The starting design was a nanobody (VHH) of 113 residues, set against an LRRNT domain-containing protein from Euteleostomi. The target sequence may be just one domain of that protein, and both chains are numbered sequentially as shown.

Target: MFVLEGLVLCALLGGAGAQSCPSQCSCSGTAVDCHGQSLRSVPRNIPRNAERLDLNANNLTKITKADFAGLKNLRVLQLMENKISSIERGAFQDLRELERL

Starting nanobody: DVQLQASGGGSVQAGGSLRLSCVASQNISRFNALGWYRQVPGSQRERVALIIFGLTYYAGSVEGRFTISRDNAKNSIYLQMNNLKPEDSAVYYCRAISSESYWGQGTQVTVSS

In silico complex, binder last:
């Protein structure tokens, strides 16, 4: 069975073809590791089934209400070592399963 | 290592008020989020109110009636519940979230019609 060339490249990233993974992050199962990537904003294409999201040690300054929208399964969110100075109202509204922050 | 002691529950008639209190064994300023949750037997716990990074969130069913607050000097979290309805009857739990999550024991709220 042959596989499309773009799909082969994504398969080396732990099956990213089955779920989107931000280019500056590593995804494994439901864990999304974006730590230490000099990010200035939260990636938009975080997998909707994510249960763990590591954004530690980036350059985030603002958390918008779109940043975590739809991440209803998120249990662990790590935001330490950033430059966050503003958080929009509603930014954490969908994080109803959150256990660690 | 962190203990949360919830109190203030009881029985009240519809339209009444109650104030729940939760006292932490450590300085509550160390937590990134503080909240109140409730559970009816046979259902999952639902988030009622949350303070997270200075912002507050309420379940739609309680917005305008319930107010979460904190008093850092007393290491306490409060839930003021006004205009109570029978559907507000549940066991209420306080919660503190940092790198770990801590729960208080429940306090029963019963609202009779």
């Amino acid at each position: 069975m042959f596989v499309l060339e773009g799909l082969v490249l994504c398969a080396l990233l732990g099956g990213a073809g089955a779920q989107s993974c931000p280019s500056q992050c590593s995804c494994s199962g439901t864990a999304v590791d974006c730590h230490g990537q000099s990010l200035r904003s939260v990636p938009r294409n975080i997998p909707r089934n994510a249960e763990r999201l590591d954004l530690n040690a980036n350059n985030l300054t603002k958390i918008t209400k779109a940043d975590f929208a739809g991440l209803k399964n998120l249990r662990v969110l790590q935001l330490m070592e950033n430059k966050i100075s503003s958080i929009e109202r509603g930014a954490f509204q969908d994080l109803r399963e959150l256990e660690r922050l | 290592d962190v203990q949360l002691q919830a109190s203030g529950g009881g029985s009240v008639q519809a339209g009444g008020s109650l104030r729940l209190s939760c006292v932490a064994s450590q300085n509550i300023s160390r937590f990134n989020a503080l909240g109140w949750y409730r559970q009816v037997p046979g259902s999952q716990r639902e988030r009622v109110a949350l303070i997270i990074f200075g912002l507050t969130y309420y379940a739609g069913s309680v917005e305008g009636r319930f107010t979460i607050s904190r008093d850092n000097a007393k290491n306490s979290i409060y839930l003021q519940m006004n205009n109570l309805k029978p559907e507000d009857s549940a066991v209420y739990y306080c919660r503190a979230i940092s790198s770990e999550s801590y729960w208080g024991q429940g306090t029963q709220v019963t609202v009779s019609s």

The nanobody sat on the loops at the target's C-terminal end. In CDR2, I52, F53 and L55 covered a hydrophobic patch formed by target I87, F92 and L101, while Y57 lay against target G90, F92 and Q93 and hydrogen-bonded to the backbone from G90 to F92. Framework R47 bonded to the backbone of target Q93, close to the like charge of target R96.

In CDR3, R95 bonded to the backbone of target L98, I97 rested on target R100 and L101, E100 formed a salt bridge with target R100, and S101 touched target E99. Target L101 was also held through its backbone by the nanobody's S98 and by N32 of CDR1. All structures and outcomes here are in silico predictions from a model's assessment of the interface, not measurements.

Round 1 made S101→T in CDR3, which was predicted to be tolerated, with no real gain. Threonine kept the hydroxyl, added a methyl group and leaned on target E99 as serine had. The extra carbon found no new partner, and the starting design remained the incumbent.

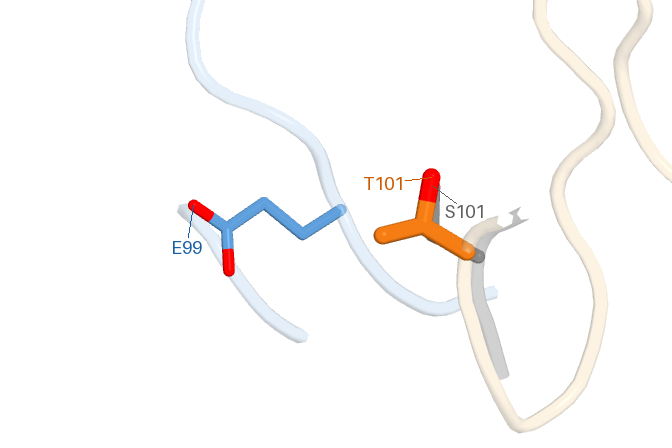
S101→T beside target E99, with the old side chain in gray, the new one in orange and target residues in blue. Here and below, any dashes link polar atoms that lie close in one sampled model; a bond that most other predictions lack is treated as absent in the text.

Round 2 tried L55→Q in CDR2, and the calculation favored it. Leucine had made a nonpolar contact with target I87, whereas glutamine hydrogen-bonded to the backbone of target I87 and E88. An amide suits a loop with exposed backbone groups, which may explain the gain. Elsewhere, the nanobody's R47 picked up a bond to the backbone of target L95, and its R95 and I97 settled against target E99. Q55 was carried forward.

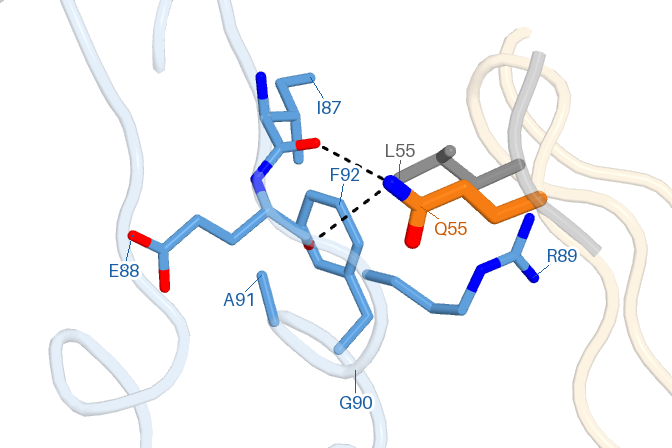
L55→Q with the target loop from I87 to F92.

In round 3, A59→E in CDR2 was predicted to boost binding. Alanine had only grazed target R96, and glutamate made no lasting contact, so the contacts do not explain the result. A negative charge might ease the close approach of nanobody R47 and target R96, but that is conjecture. E59 joined the incumbent.

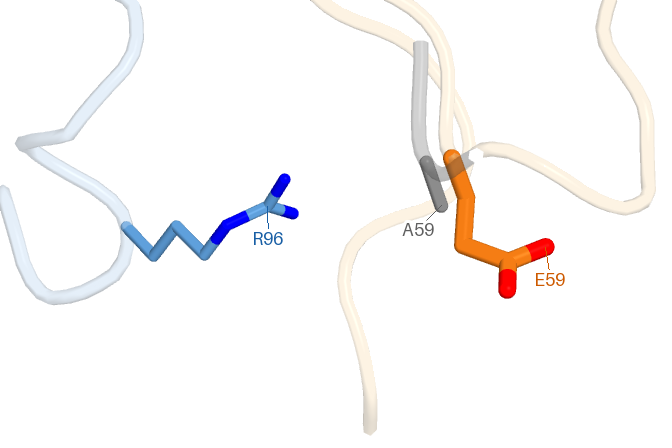
A59→E near target R96.

Round 4 paired F53→Y/S98→T, which left predicted binding about where it was. Tyrosine covered target I87, F92 and L101 just as phenylalanine had. T98 kept the bond to target L101, which runs between the two backbones and needs no particular side chain. Neither mutation was kept.

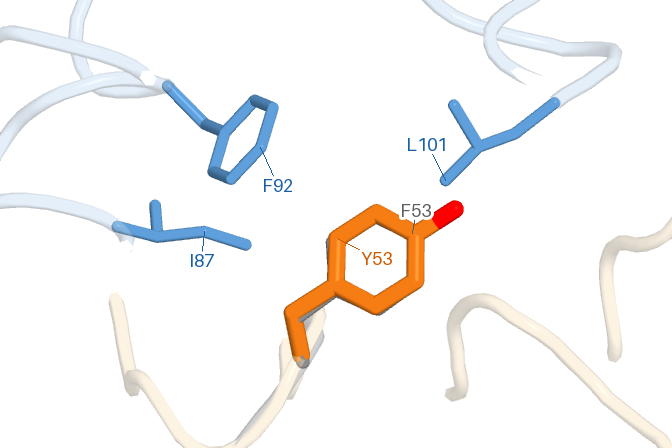
F53→Y among target I87, F92 and L101.

The mutation in round 5, Y57→F, was predicted to be severely damaging. The ring still lay against target G90 and F92, but the hydrogen bonds to the G90–F92 backbone disappeared, as did the contact with target Q93. Nearby, R47 traded its bond to target L95 for one to target F92, and Q55 lost its bond to target E88. A new salt bridge between nanobody E63 and target R89 did not compensate. A ring in this spot seemed to need its hydroxyl to pay for sitting against polar backbone. The incumbent kept Y57.

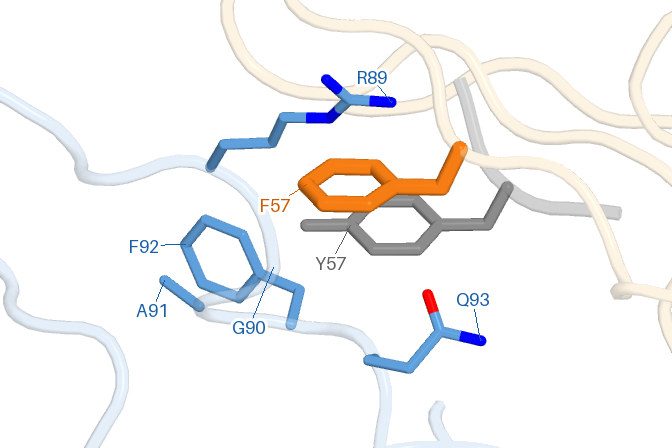
Y57→F with target R89 through Q93.

Round 6 introduced Y57→V/Y58→F, and the pair was predicted to bind better. Valine also gave up the tyrosine's hydrogen bonds, but it stayed in contact with target F92 and Q93. Position 58, previously without a stable partner, now bonded to target Q93 through its own backbone. Q55 came to rest on target I87, while R47 lost its bond to target L95 and I52 drew away from target L101.

The tyrosine's bonds were therefore dispensable in this setting. Perhaps a small side chain at 57 let the neighboring backbone approach Q93 where a phenyl ring could not, although the credit cannot be divided between the two mutations. Both entered the incumbent.

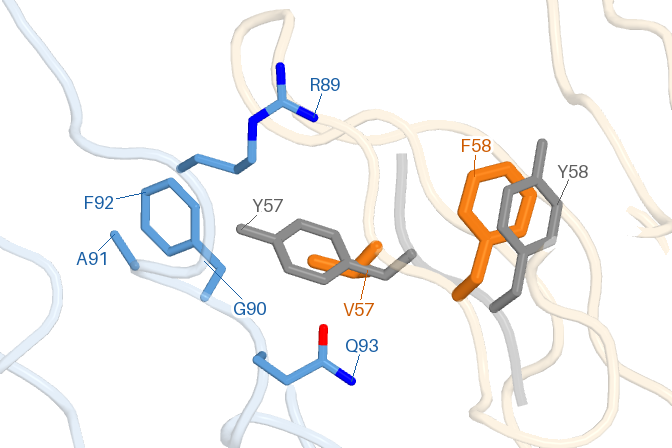
Y57→V/Y58→F with target R89 through Q93.

Round 7 brought F53→L/Q55→L, a combination predicted to be advantageous. L53 reached the same target residues as phenylalanine, I87, F92 and L101, so the patch did not require an aromatic ring. L55 surrendered glutamine's bond to the backbone of target I87, but now touched target F92 as well as I87. In CDR3, S101 regained contact with target E99.

This reversed the mutation of round 2 in changed surroundings. With smaller residues at 53 and 57, leucine may have had room to reach F92, which it had not touched in the starting design. The pair was carried forward together.

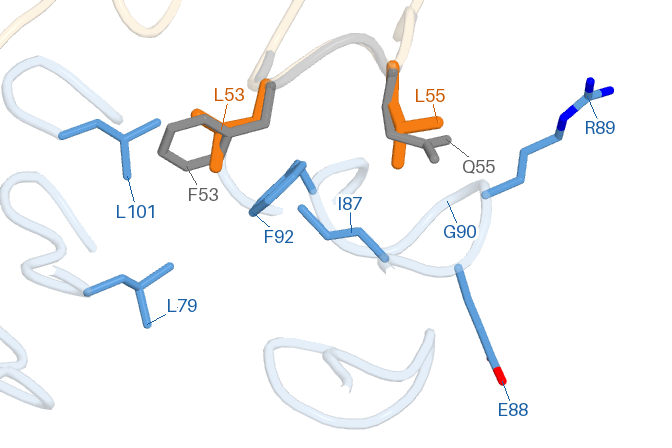
F53→L/Q55→L with target L79, I87, F92, L101 and neighboring loop residues.

For round 8, L55→F/S98→L was strongly disfavored by the calculation. F55 held on to target I87 but lost F92, and L98 preserved the backbone bond to target L101. The nanobody's R95, I97 and S101 all stopped resting against target E99, though S101 gained a bond to its backbone. Either a poorly fitting ring in CDR2 or a bulkier residue in CDR3 could have been responsible, and the incumbent stood.

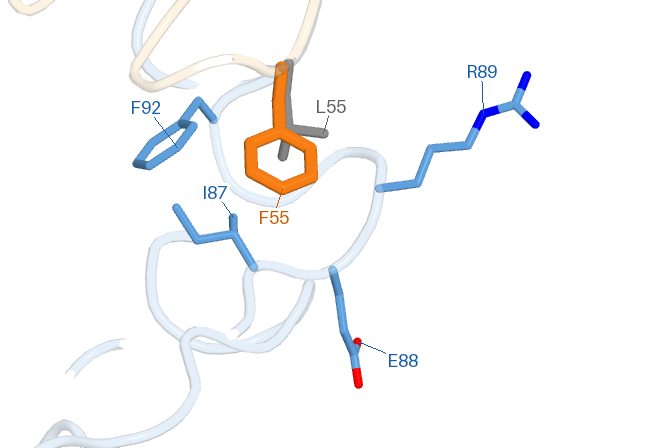
L55→F with target I87, E88, R89 and F92.

Round 9 tested I97→W in CDR3, which was expected to hurt badly. Tryptophan lay against target E99 and R100 as isoleucine had, but its neighbors R95 and S101 lost their contacts with E99. The large indole probably crowded them away. A salt bridge appeared between nanobody E59 and target R96 without rescuing the design, and I97 stayed.

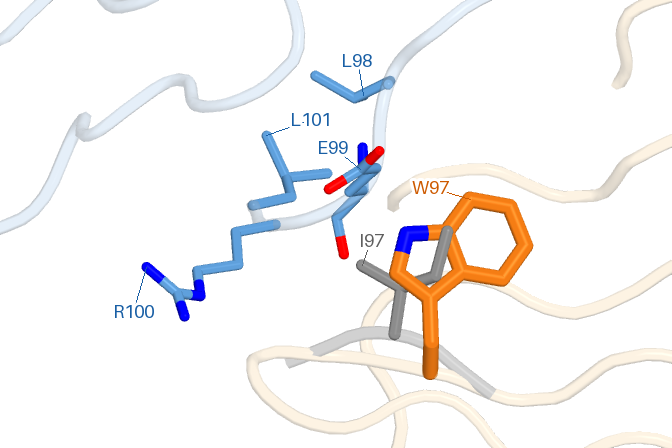
I97→W with target L98 through L101.

Round 10 made S99→D in CDR3, and the calculation was essentially indifferent. Serine and aspartate both only brushed target R100 and L101. The new negative charge formed no salt bridge with the arginine, consistent with a position on the fringe of the interface. The incumbent was unchanged.

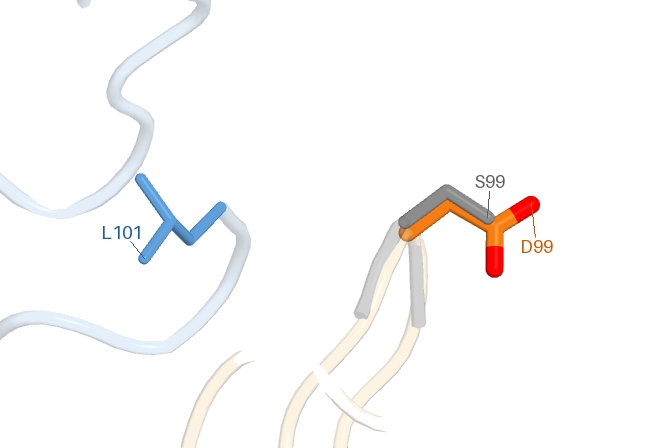
S99→D near target L101.

In round 11, I52→K in CDR2 was predicted to diminish binding sharply. Isoleucine had sat against target F92, and with lysine the model could not place the nanobody reliably, so there were no new contacts to interpret. The likely cause was the cost of bringing a charge into the hydrophobic patch. I52 was retained.

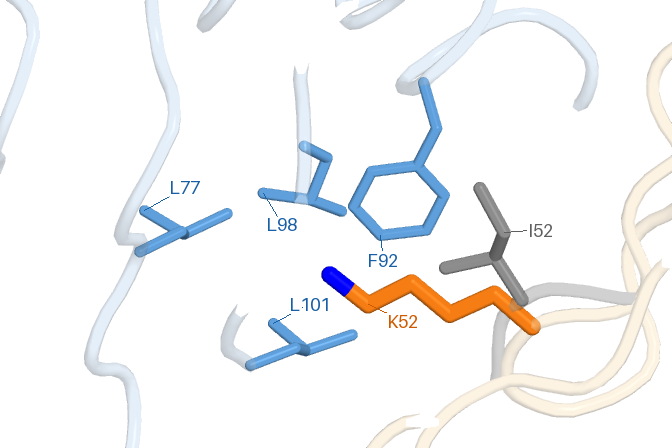
I52→K, with the variant laid onto the earlier design's pose, near target L77, F92, L98 and L101.

Round 12 combined F58→I/S99→T, which was predicted to be tolerated but no better. I58 maintained the backbone bond to target Q93, suggesting that a sizable nonpolar residue could serve here without a ring. T99 remained marginal to target R100 and L101. Nanobody E59 formed a salt bridge with target R96, again with no overall gain, and the pair was not adopted.

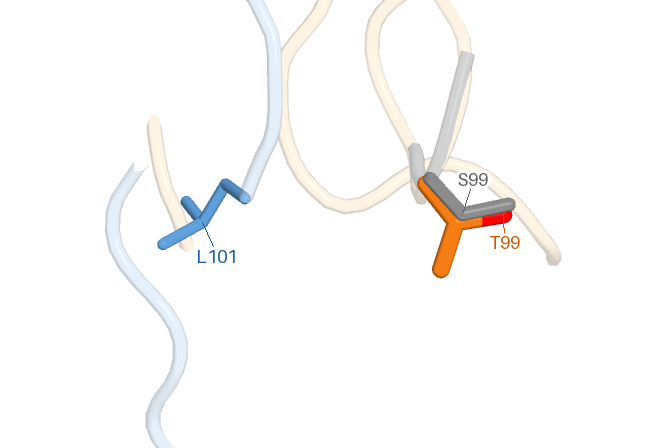
S99→T near target L101.

With L55→G/V57→W in round 13, the design was predicted to bind far worse. L55 had covered target I87 and F92, and V57 had met target F92 and Q93, but the variant had no dependable binding position. Glycine removed a nonpolar side chain while tryptophan put a large one where a small one had fitted, and either could have disrupted the interface. The incumbent held.

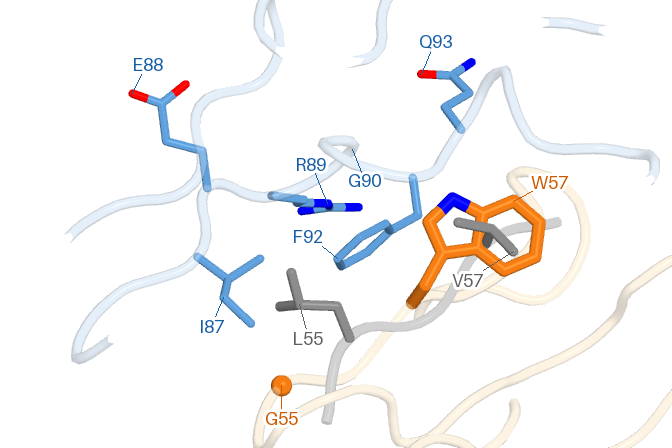
L55→G/V57→W with target I87 to G90, F92 and Q93.

Round 14 changed one CDR2 residue, F58→S, and the calculation heavily disfavored it. In place of the bond to target Q93, S58 touched target R89 and made a backbone-to-backbone bond with target G90. R47 lost its own bond to Q93 and left target R96, while L55 reached target S86 and I52 reached target L101.

Although F58 bonded to the target through its backbone, its side chain evidently mattered. Since isoleucine had been tolerated, hydrophobic bulk probably helped hold this stretch of the nanobody in position. F58 stayed.

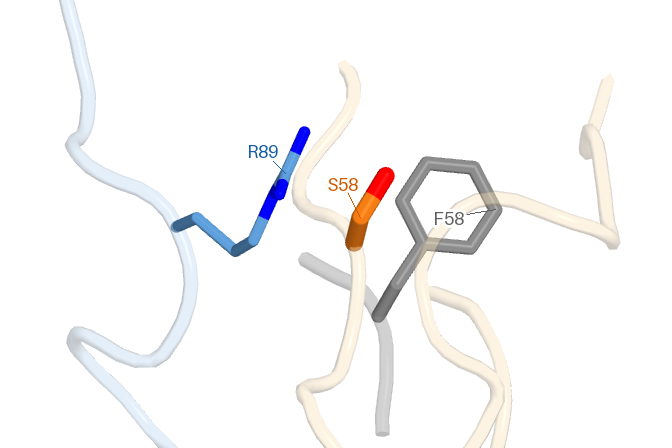
F58→S near target R89, with the old binder laid onto the new pose.

The pair in round 15, L55→I/F58→G, was also predicted to be very damaging. The nanobody shifted, with I55 leaving target F92 to lie along target I84 to I87, and G58 only skimming target R89 and G90. R47 again lost Q93 and R96, moving onto target F92, while I52 and V57 moved onto target I87. The resemblance to round 14 pointed to the loss of bulk at 58, though I55 may have contributed. Both mutations were discarded.

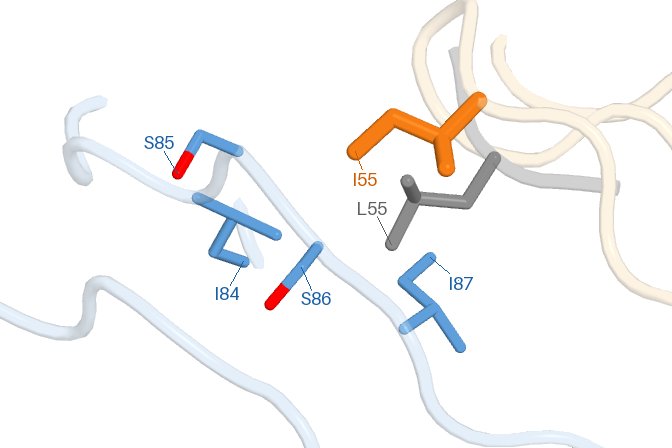
L55→I with target I84 through I87, the old binder laid onto the new pose.

Round 16 tried S99→T/S101→I, which was expected to hurt substantially. T99 gained a bond from its backbone to target R100, and I101 touched R100 in addition to target E99, so the contacts do not account for the loss. Because T99 had been tolerated in round 12, suspicion fell on I101. A purely nonpolar residue may suit these charged neighbors less well than serine or threonine. The incumbent kept both serines.

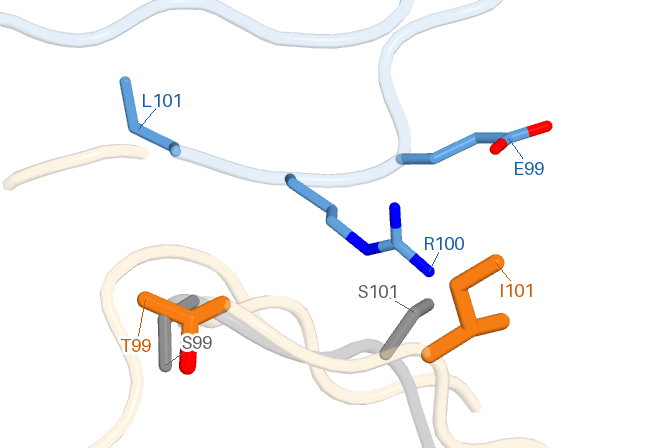
S99→T/S101→I with target E99, R100 and L101.

In round 17, F58→S/R95→K was predicted to bind much worse. S58 lost the bond to target Q93 and hovered near target R89 and G90. The pose moved, taking R47 away from target Q93 and R96 and bringing L53 onto target L79 and L55 onto target S85. K95 kept the bond to the backbone of target L98 but lost contact with target E99. Since F58→S alone had carried a large predicted penalty, this said little about lysine at 95. Neither mutation was retained.

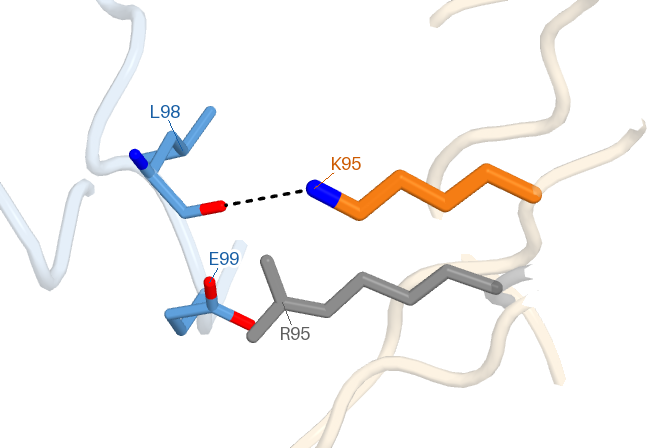
R95→K with target L98 and E99.

Round 18 made L53→M/V57→Q, and predicted binding was greatly diminished. M53 still touched target I87 and L101 but no longer F92, while Q57 kept target F92 and lost Q93. In CDR3, R95 and S101 came away from target E99. Longer, more flexible side chains may have fitted around F92 less snugly than the branched ones, but their separate effects were unresolved. The incumbent stood.

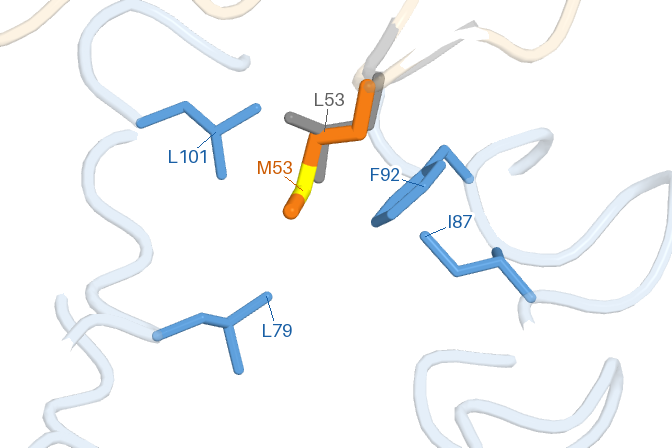
L53→M with target L79, I87, F92 and L101.

Round 19 tested I52→Q, which was strongly disfavored by the calculation. As with lysine, replacing the isoleucine that lay against target F92 left the model without a trustworthy pose. Glutamine is neutral, so charge alone could not explain both results. The position more likely needed a branched, nonpolar side chain, and I52 was kept.

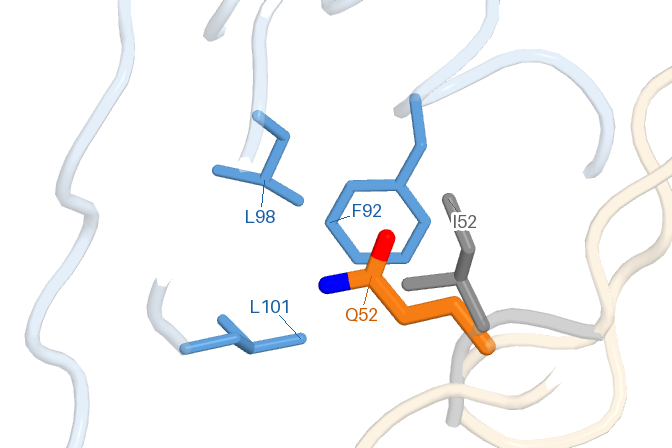
I52→Q, with the variant laid onto the earlier design's pose, near target F92, L98 and L101.

The best design overall was the incumbent from round 7. It differed from the start by F53→L/Y57→V/Y58→F/A59→E, with position 55 back at its original leucine. It was predicted to bind far better than the starting nanobody, and its interface was modelled with confidence.

Final nanobody: DVQLQASGGGSVQAGGSLRLSCVASQNISRFNALGWYRQVPGSQRERVALIILGLTVFEGSVEGRFTISRDNAKNSIYLQMNNLKPEDSAVYYCRAISSESYWGQGTQVTVSS

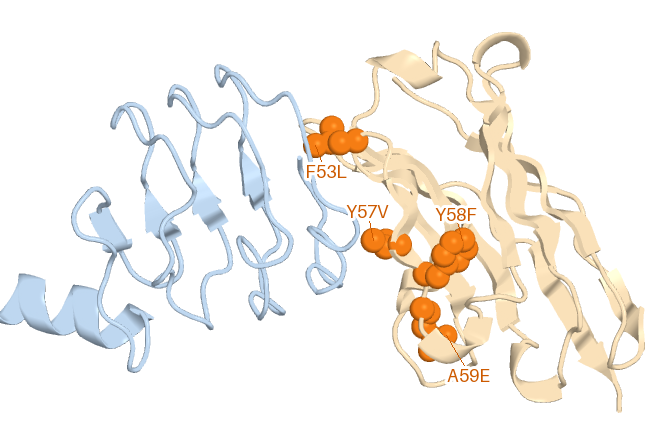
The whole final complex, with the target in pale blue, the binder in pale orange and the side chains that differ from the start as orange spheres.

Taken together, the predictions favored covering target F92 and its neighbors I87 and L101 with compact aliphatic side chains: I52, L53, L55 and V57 on the nanobody. Position 52 rejected both polar replacements, while glutamine at 55 helped in the earlier, more aromatic CDR2. Target Q93 was best held by R47 and the backbone of residue 58, with a bulky hydrophobe such as phenylalanine or isoleucine at 58. Glutamate at 59 was favored for reasons the contacts left open.

Along target L98 to L101, the favored arrangement kept the backbone-directed bonds from the nanobody's N32, R95 and S98, with isoleucine at 97 and a small hydroxyl-bearing residue at 101. Position 99 offered some latitude. The predictions argued against polar residues at 52, phenylalanine in place of Y57 on its own, very small residues at 58 and tryptophan at 97. They also warned against trusting an added salt bridge or extra contact when the fit around target F92, Q93 or E99 had loosened.